Student: What is the target, and where does the binder sit?

Tutor: It is the ribosome maturation factor RimM from Eubacteriaceae. The site spans largely hydrophobic strands, an adjoining loop and the C-terminal tail. All structures and binding effects here are computed, not measured.

Student: The target sequence is: MSEKDNLVIGKIVASHGIKGEVKVMPITDDMHRFDDLEEIIVNTDGVKKNLLITGIRYHKNMVLITFADIKDRNGADRLKDSLIEISREDAPPLPEGRYYIVDLVGIDVFEGDIKLGVLKDVLQTGAADIYIIDTPTKQLMLPATEENILDIDIEEGKMKVSIPEGLWDL

The starting minibinder, of 76 residues, is: QVFDPFGLTPEEMRELLRENSGSPARYEAATRLYMSARALRTGRLEDAEAVRGMTPEQMRALGDEILAELERELRQ

Predicted starting complex, target first:
Amino acid sequence: MSEKDNLVIGKIVASHGIKGEVKVMPITDDMHRFDDLEEIIVNTDGVKKNLLITGIRYHKNMVLITFADIKDRNGADRLKDSLIEISREDAPPLPEGRYYIVDLVGIDVFEGDIKLGVLKDVLQTGAADIYIIDTPTKQLMLPATEENILDIDIEEGKMKVSIPEGLWDL
Amino acid sequence: QVFDPFGLTPEEMRELLRENSGSPARYEAATRLYMSARALRTGRLEDAEAVRGMTPEQMRALGDEILAELERELRQ
Repeated sequence: MSEKDNLVIGKIVASHGIKGEVKVMPITDDMHRFDDLEEIIVNTDGVKKNLLITGIRYHKNMVLITFADIKDRNGADRLKDSLIEISREDAPPLPEGRYYIVDLVGIDVFEGDIKLGVLKDVLQTGAADIYIIDTPTKQLMLPATEENILDIDIEEGKMKVSIPEGLWDL
Repeated sequence: QVFDPFGLTPEEMRELLRENSGSPARYEAATRLYMSARALRTGRLEDAEAVRGMTPEQMRALGDEILAELERELRQ
């Protein structure tokens, strides 16, 4: 299994109570993504385990999760700082115009007919996401706004962009 | 007038560095983003140029310095 295929959707930040519940900080724009999950991958320092979910509830901006085999605080404490992942196949379809980062990484980036490079990664920020584009000479950091991102065609593996004046010189 | 296409607050920049501290490549990218944004705000494009020549170790050290500075500023 390749890490390129998994989506990170949360991080376990603490145990909650004494019965094995964990507090999860969501790393997703849709907290209800957790509602449909029966099983998740818990990644603890690179060691991945599938855990069966027995309960999910929400508290403020956090998700509280219980697992079949984690029954006490000691068990929950061992999961602190673990990442919660799902496989790409388990990810729900996104609305038109929205994309999973795993689907974007590796596609070719064009301005007009000129290939600038390849999308390497996405930095998720409090403002617009930043697309990191590897070109032959430098790494471009392009805010993913409607003005800058003109078209994305995942099936063709192509993204069309418009580079704002001055950004290339950085 | 200074063009700043990134629009990140100090708090957002601190969180970006913190959230990516476990990923060397993303931590370096976040550090480069900070320096590019600073270069645009101050008009000192040489700050963005200087970062382009740094080794991964130099970039991570710079990121640590930036994060420490942001932590101090936001506490005050």

Each trial mutates the parent, the best binder so far. Do F to W at position 6, L to G at 8 and R to S at 26 reduce its hold?

Tutor: Yes, the predicted hold is greatly reduced. In the parent, F6 nestles against target M141, P143, L167 and L170, L8 touches target T125, and R26 forms a salt bridge with target D121. The variant cannot be placed reliably, so its contacts are unknown.

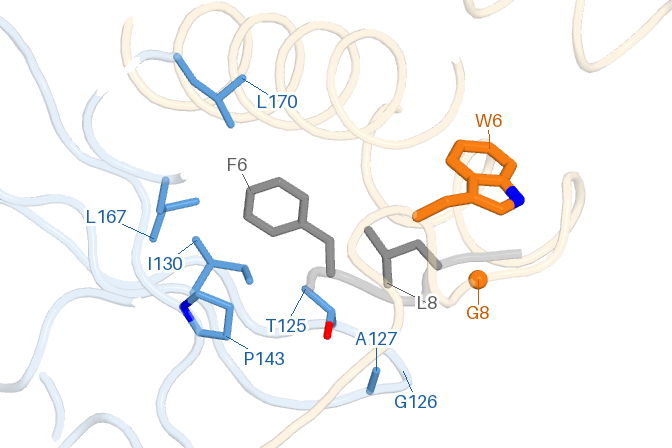
F to W at 6 and L to G at 8, overlaid on the parent's pose near target T125, P143 and L167, with old side chains gray, new ones orange and target residues blue. These views use one predicted model apiece and draw its polar contacts as dashes; the discussion ignores those that don't recur across predictions.

Student: Do E to N at position 12, R to L at 26 and R to K at 32 improve binding?

Tutor: No, predicted binding is far worse, with no trustworthy pose. The parent's E12 touches target G126 and its R32 meets target M141. Leucine cannot replace the salt bridge of binder R26, which may contribute.

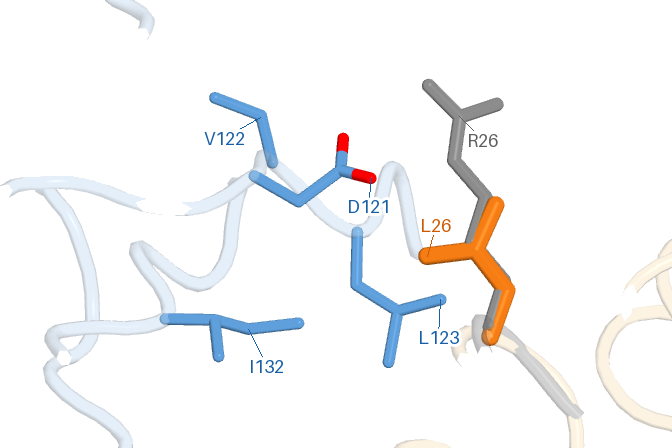
R to L at 26, near target D121 and L123.

Student: How would V to L at position 2, F to Y at 6 and S to N at 36 change engagement?

Tutor: They strengthen modelled engagement, and this becomes the parent. Binder Y6 keeps an aromatic ring in the hydrophobic patch, trades target L170 for I130, and hydrogen bonds to the backbone of target M141. That bond plausibly helps, since binder position 2 still lacks a lasting contact and 36 still touches target L170.

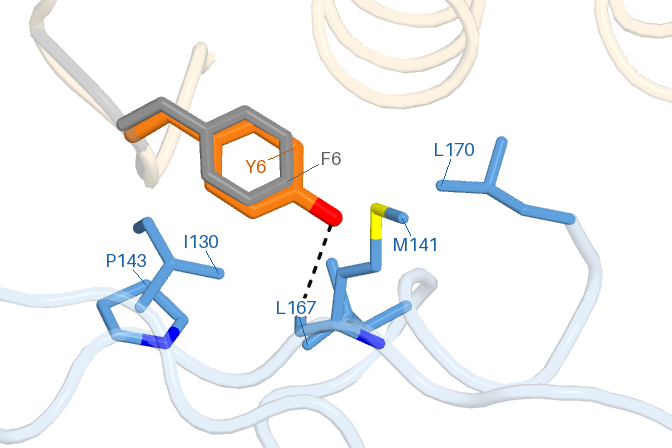
F to Y at 6, near target I130, M141, P143 and L167.

Student: Explain whether P to H at position 5, R to M at 26 and A to Y at 48 gain or lose affinity.

Tutor: They lose much of the predicted affinity, and the placement becomes uncertain. In the parent, P5 grazes target P143 and L167, and A48 meets target L170. Larger residues might crowd these spots, and methionine offers no charge to target D121.

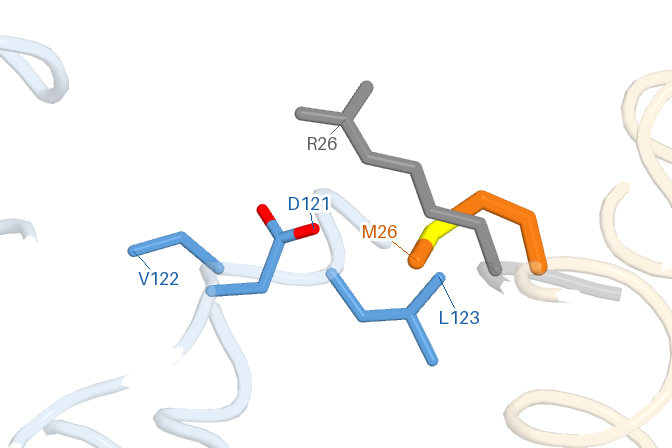
R to M at 26, near target D121 and L123.

Student: Do N to L at position 36, L to V at 40 and A to F at 48 reduce the hold?

Tutor: Yes, the computed hold drops sharply. All three parent residues touch target L170. The replacements are hydrophobic, so shape may be the problem, but there is no dependable pose to check.

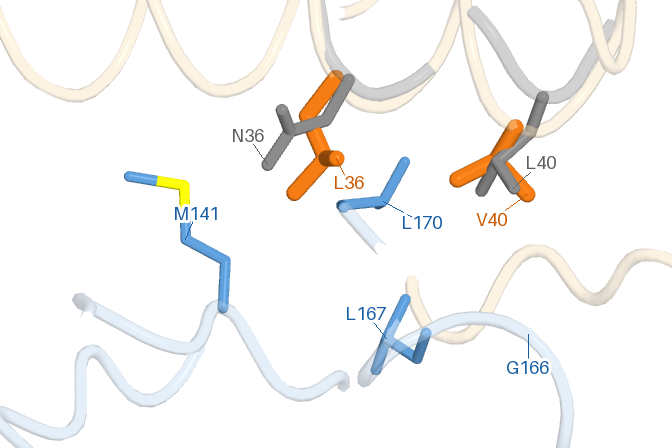
N to L at 36 and L to V at 40, overlaid on the parent's pose near target L167 and L170.

Student: Do E to S at position 12, R to H at 26 and A to I at 30 improve binding?

Tutor: No, predicted binding is worse. Binder S12 loses target G126, and H26 keeps target L123 but loses the salt bridge. Binder I30 now rests against that leucine while L16 and A29 leave it, suggesting that one contact displaces others.

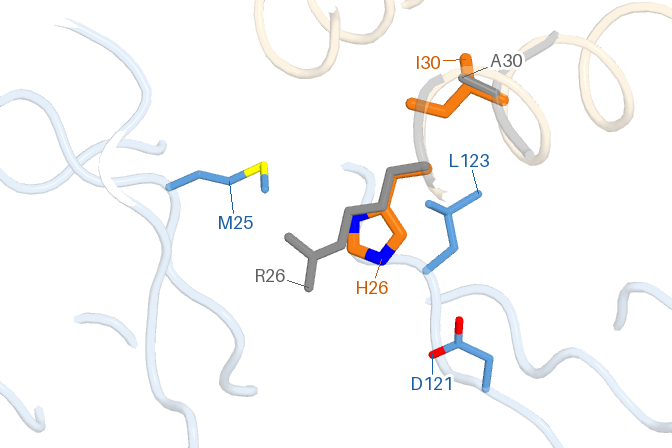
R to H at 26 and A to I at 30 near target D121 and L123, with the parent overlaid on the new pose.

Student: How would E to R at position 19, N to Y at 20 and E to R at 49 change engagement?

Tutor: They strengthen predicted engagement, and all three carry forward. These positions had little or no contact. Now binder R19 and Y20 both hydrogen bond to the backbone of target Q124, while lying against target I27 and L123 respectively. Binder R49 bonds to the backbone of target D169 and touches L170. Elsewhere, binder R18 and S21 gain bonds to target K11. Longer side chains seem able to reach unused backbone partners, though no mutation earns sole credit.

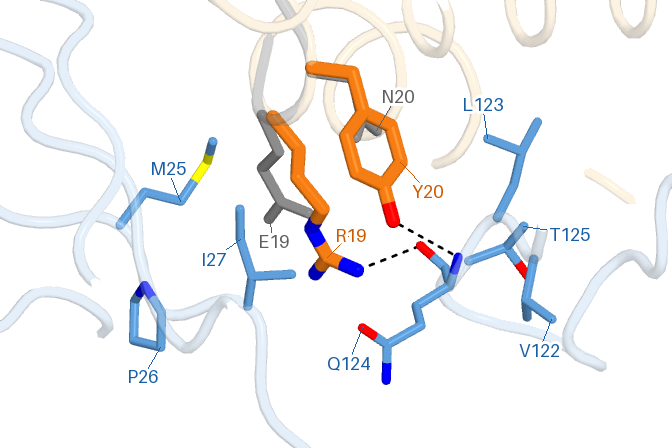
E to R at 19 and N to Y at 20 near target I27, L123 and Q124, with the parent overlaid on the new pose.

Student: Is affinity gained or lost with P to I at position 5, Y to V at 6 and L to R at 40?

Tutor: Much is lost in the prediction. Binder I5 settles against target L167 and R40 bonds to the backbone of target E165, but V6 gives up target M141 and L167. Losing the tyrosine's ring and hydrogen bond probably outweighs the additions.

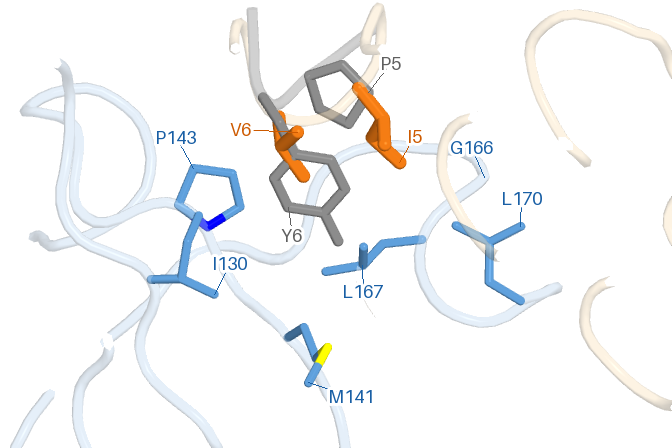
Y to V at 6 and P to I at 5, near target M141, P143 and L167.

Student: Do R to Y at position 18, S to W at 21 and A to V at 29 loosen the hold?

Tutor: Yes, the modelled hold is reduced. Binder V29 adds target I132 and M141 to its contact with L123, but both new aromatic residues lose the bonds to target K11. Those losses could mask useful packing.

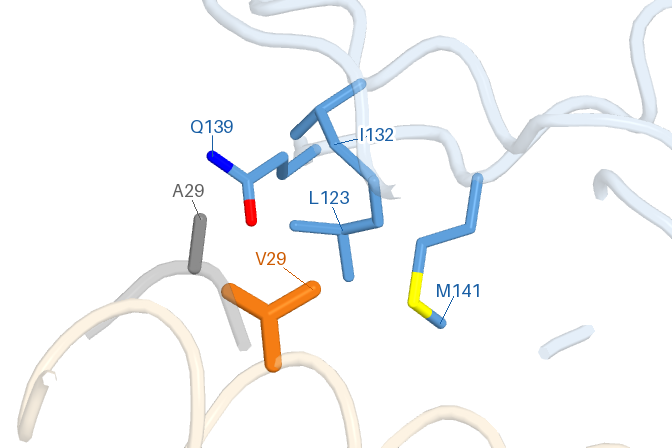
A to V at 29, near target L123, I132 and M141.

Student: Do L to F at position 33, A to H at 39 and R to E at 49 improve binding?

Tutor: No, computed binding is far worse. Binder F33 meets target I130 and M141, as leucine did, and H39 leans on target L170. Binder E49 loses target D169 and L170, perhaps because the acidic tail repels it.

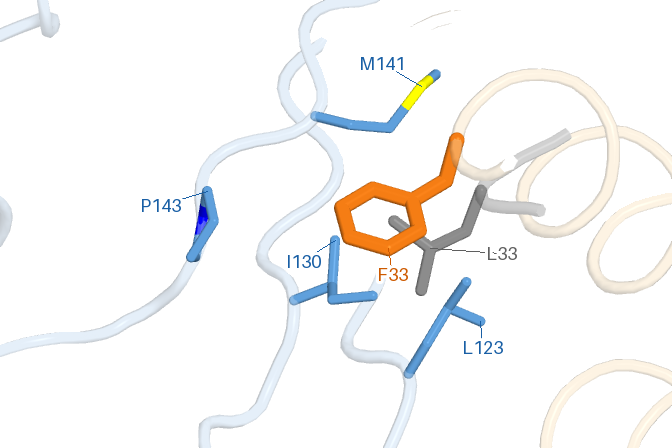
L to F at 33, near target I130 and M141.

Student: How would L to W at position 8, S to D at 21 and A to Q at 39 change engagement?

Tutor: They greatly weaken predicted engagement, leaving no credible pose. Tryptophan may be too bulky where binder L8 met target T125, and the bond from binder S21 to target K11 may be disturbed, but neither can be confirmed.

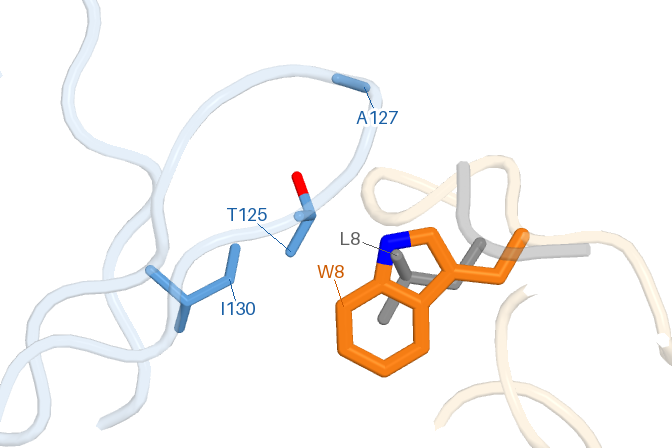
L to W at 8, near target T125, A127 and I130.

Student: Explain whether P to L at position 5, Y to F at 6 and N to T at 36 gain or lose affinity.

Tutor: They lose predicted affinity. Binder L5 meets target L167 and T36 retains target L170. Lacking the hydroxyl, F6 loses the bond to target M141, as well as contact with L167, which again suggests tyrosine suits this spot.

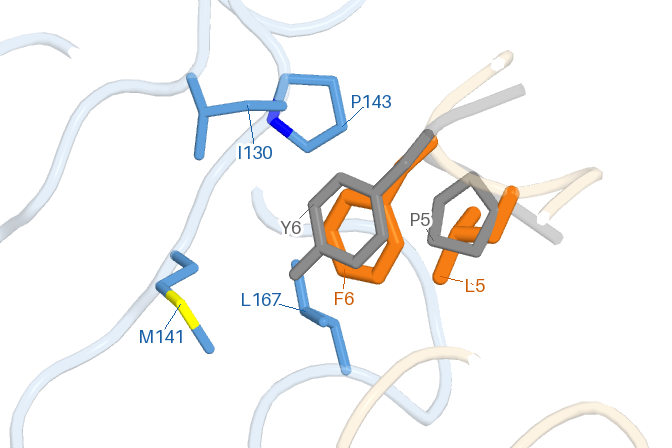
Y to F at 6 and P to L at 5, near target M141, P143 and L167.

Student: Do P to I at position 5, R to Q at 19 and R to L at 52 reduce the hold?

Tutor: Yes, the expected hold is reduced. Binder I5 meets target P143, while Q19 keeps its backbone bond but loses target I27. Binder L52 removes a like charge near target K138, yet sacrifices a bond to the backbone of target L170, possibly a poor trade.

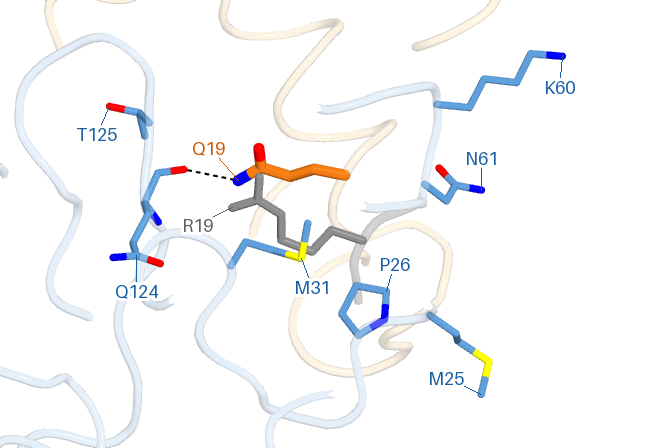
R to Q at 19, near target M25, Q124 and T125.

Student: Do L to T at position 16, A to L at 29 and R to Q at 32 improve binding?

Tutor: Yes, predicted binding improves, making this the parent. Binder T16 gives up target L123 but adds a hydrogen bond to the backbone of T125. Binder L29 reaches beyond target L123 to D121, I132 and M141, apparently filling space that alanine left open. Binder Q32 stays against target M141.

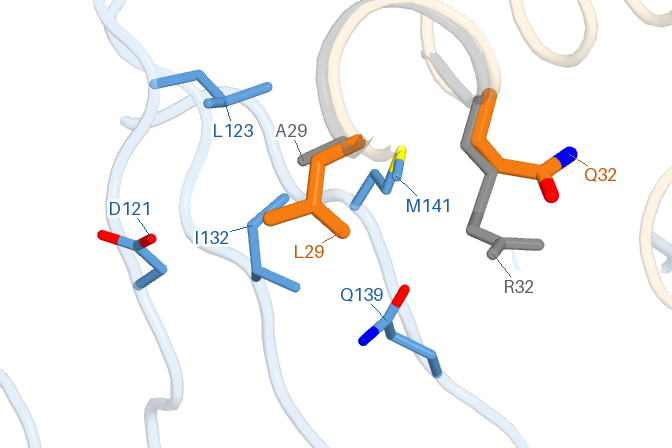
A to L at 29 and R to Q at 32, near target L123, I132 and M141.

Student: How would F to E at position 3, E to M at 15 and R to I at 26 change engagement?

Tutor: They weaken modelled engagement. Binder F3 covered target P164, G166 and L167, a nonpolar surface that glutamate abandons. Binder I26 loses the salt bridge, and position 15 still only brushes target M25. Either loss could matter.

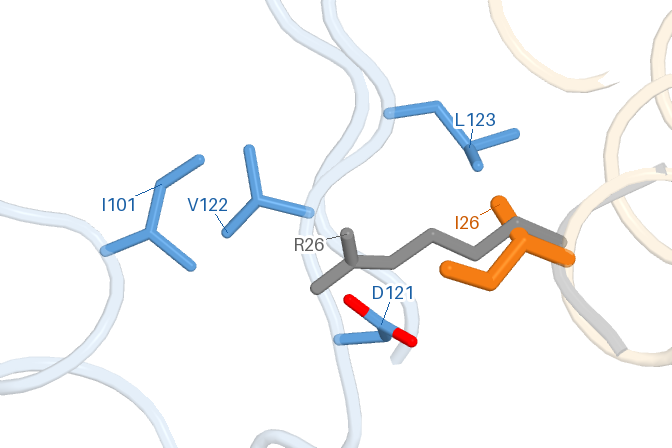
R to I at 26, near target D121 and L123.

Student: Is affinity gained or lost with Y to V at position 6, Q to E at 32 and R to V at 52?

Tutor: Predicted affinity falls steeply. Binder E32 retains target M141, but V6 merely grazes target P143 and V52 loses the bond to target L170. Valine seems too short for either job and has no side-chain donor.

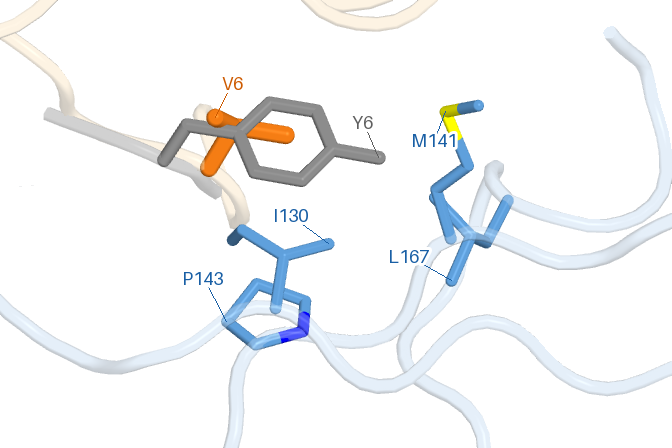
Y to V at 6, near target I130, M141 and P143.

Student: Do F to V at position 3, T to D at 16 and R to I at 18 reduce the hold?

Tutor: Yes, the computed hold is reduced. Binder V3 loses the ring's packing, and I18 loses a faint contact with target K11. Binder D16 bonds to the backbone of target G126 instead of T125, while R19 loses target Q124, suggesting an altered fit along this loop.

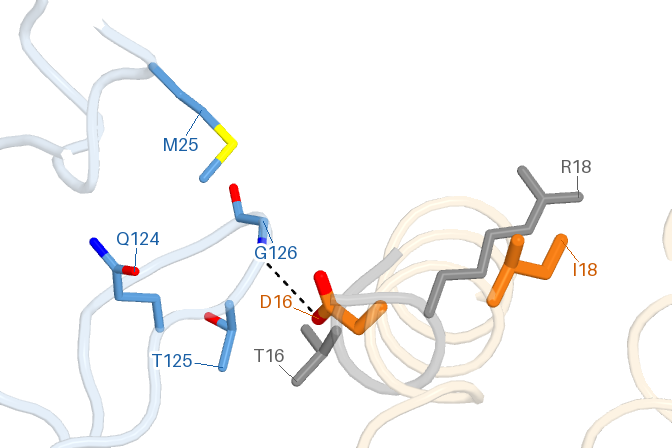
T to D at 16 and R to I at 18, near target Q124, T125 and G126.

Student: Do Y to M at position 6, R to Y at 19 and L to Y at 29 improve binding?

Tutor: No, predicted binding is far worse. Binder M6 and Y19 each lose a hydrogen bond to the target backbone and some packing, a likely cost. Binder Y29 keeps leucine's partners, though its bulk might explain why R26 packs less closely against target D121.

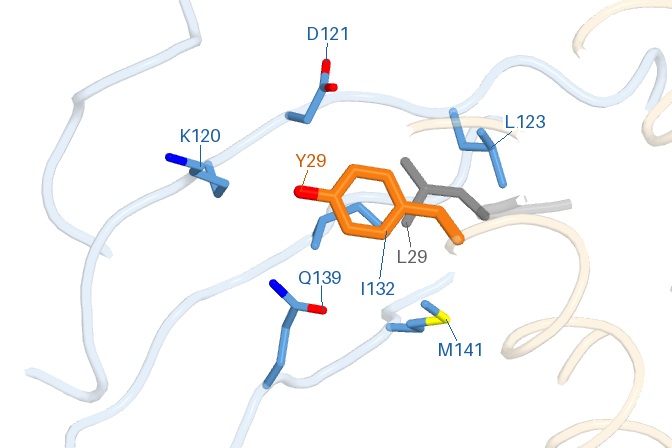
L to Y at 29, near target D121, L123, I132 and M141.

Student: Which design is best overall?

Tutor: The last parent, predicted to bind far better than the start. It carries the new residues L2, Y6, T16, R19, Y20, L29, Q32, N36 and R49.

Its sequence is: QLFDPYGLTPEEMRETLRRYSGSPARYELATQLYMNARALRTGRLEDARAVRGMTPEQMRALGDEILAELERELRQ

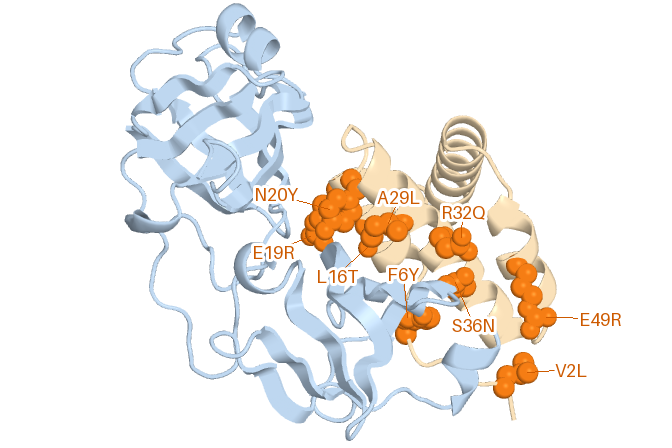
The final complex, with the target pale blue, the binder pale orange and side chains that differ from the start as orange spheres.

Student: What does this target want from a binder?

Tutor: Mutations come in groups here, so individual preferences are inferences. The predictions favor covering the hydrophobic surface with aromatic rings at binder positions 3 and 6 and leucines at 29 and 33. They also favor side chains that hydrogen bond to the target's backbone: binder Y6 at the strand, T16, R19 and Y20 along the loop, and R49 and R52 at the tail. Binder R26 supplies a positive partner for target D121, and S21 a small polar one for target K11.

They disfavor replacing binder Y6, removing the charge at 26 or putting an acid at 49. Added bulk or hydrophobic contact generally fares poorly when those polar links are lost along with it.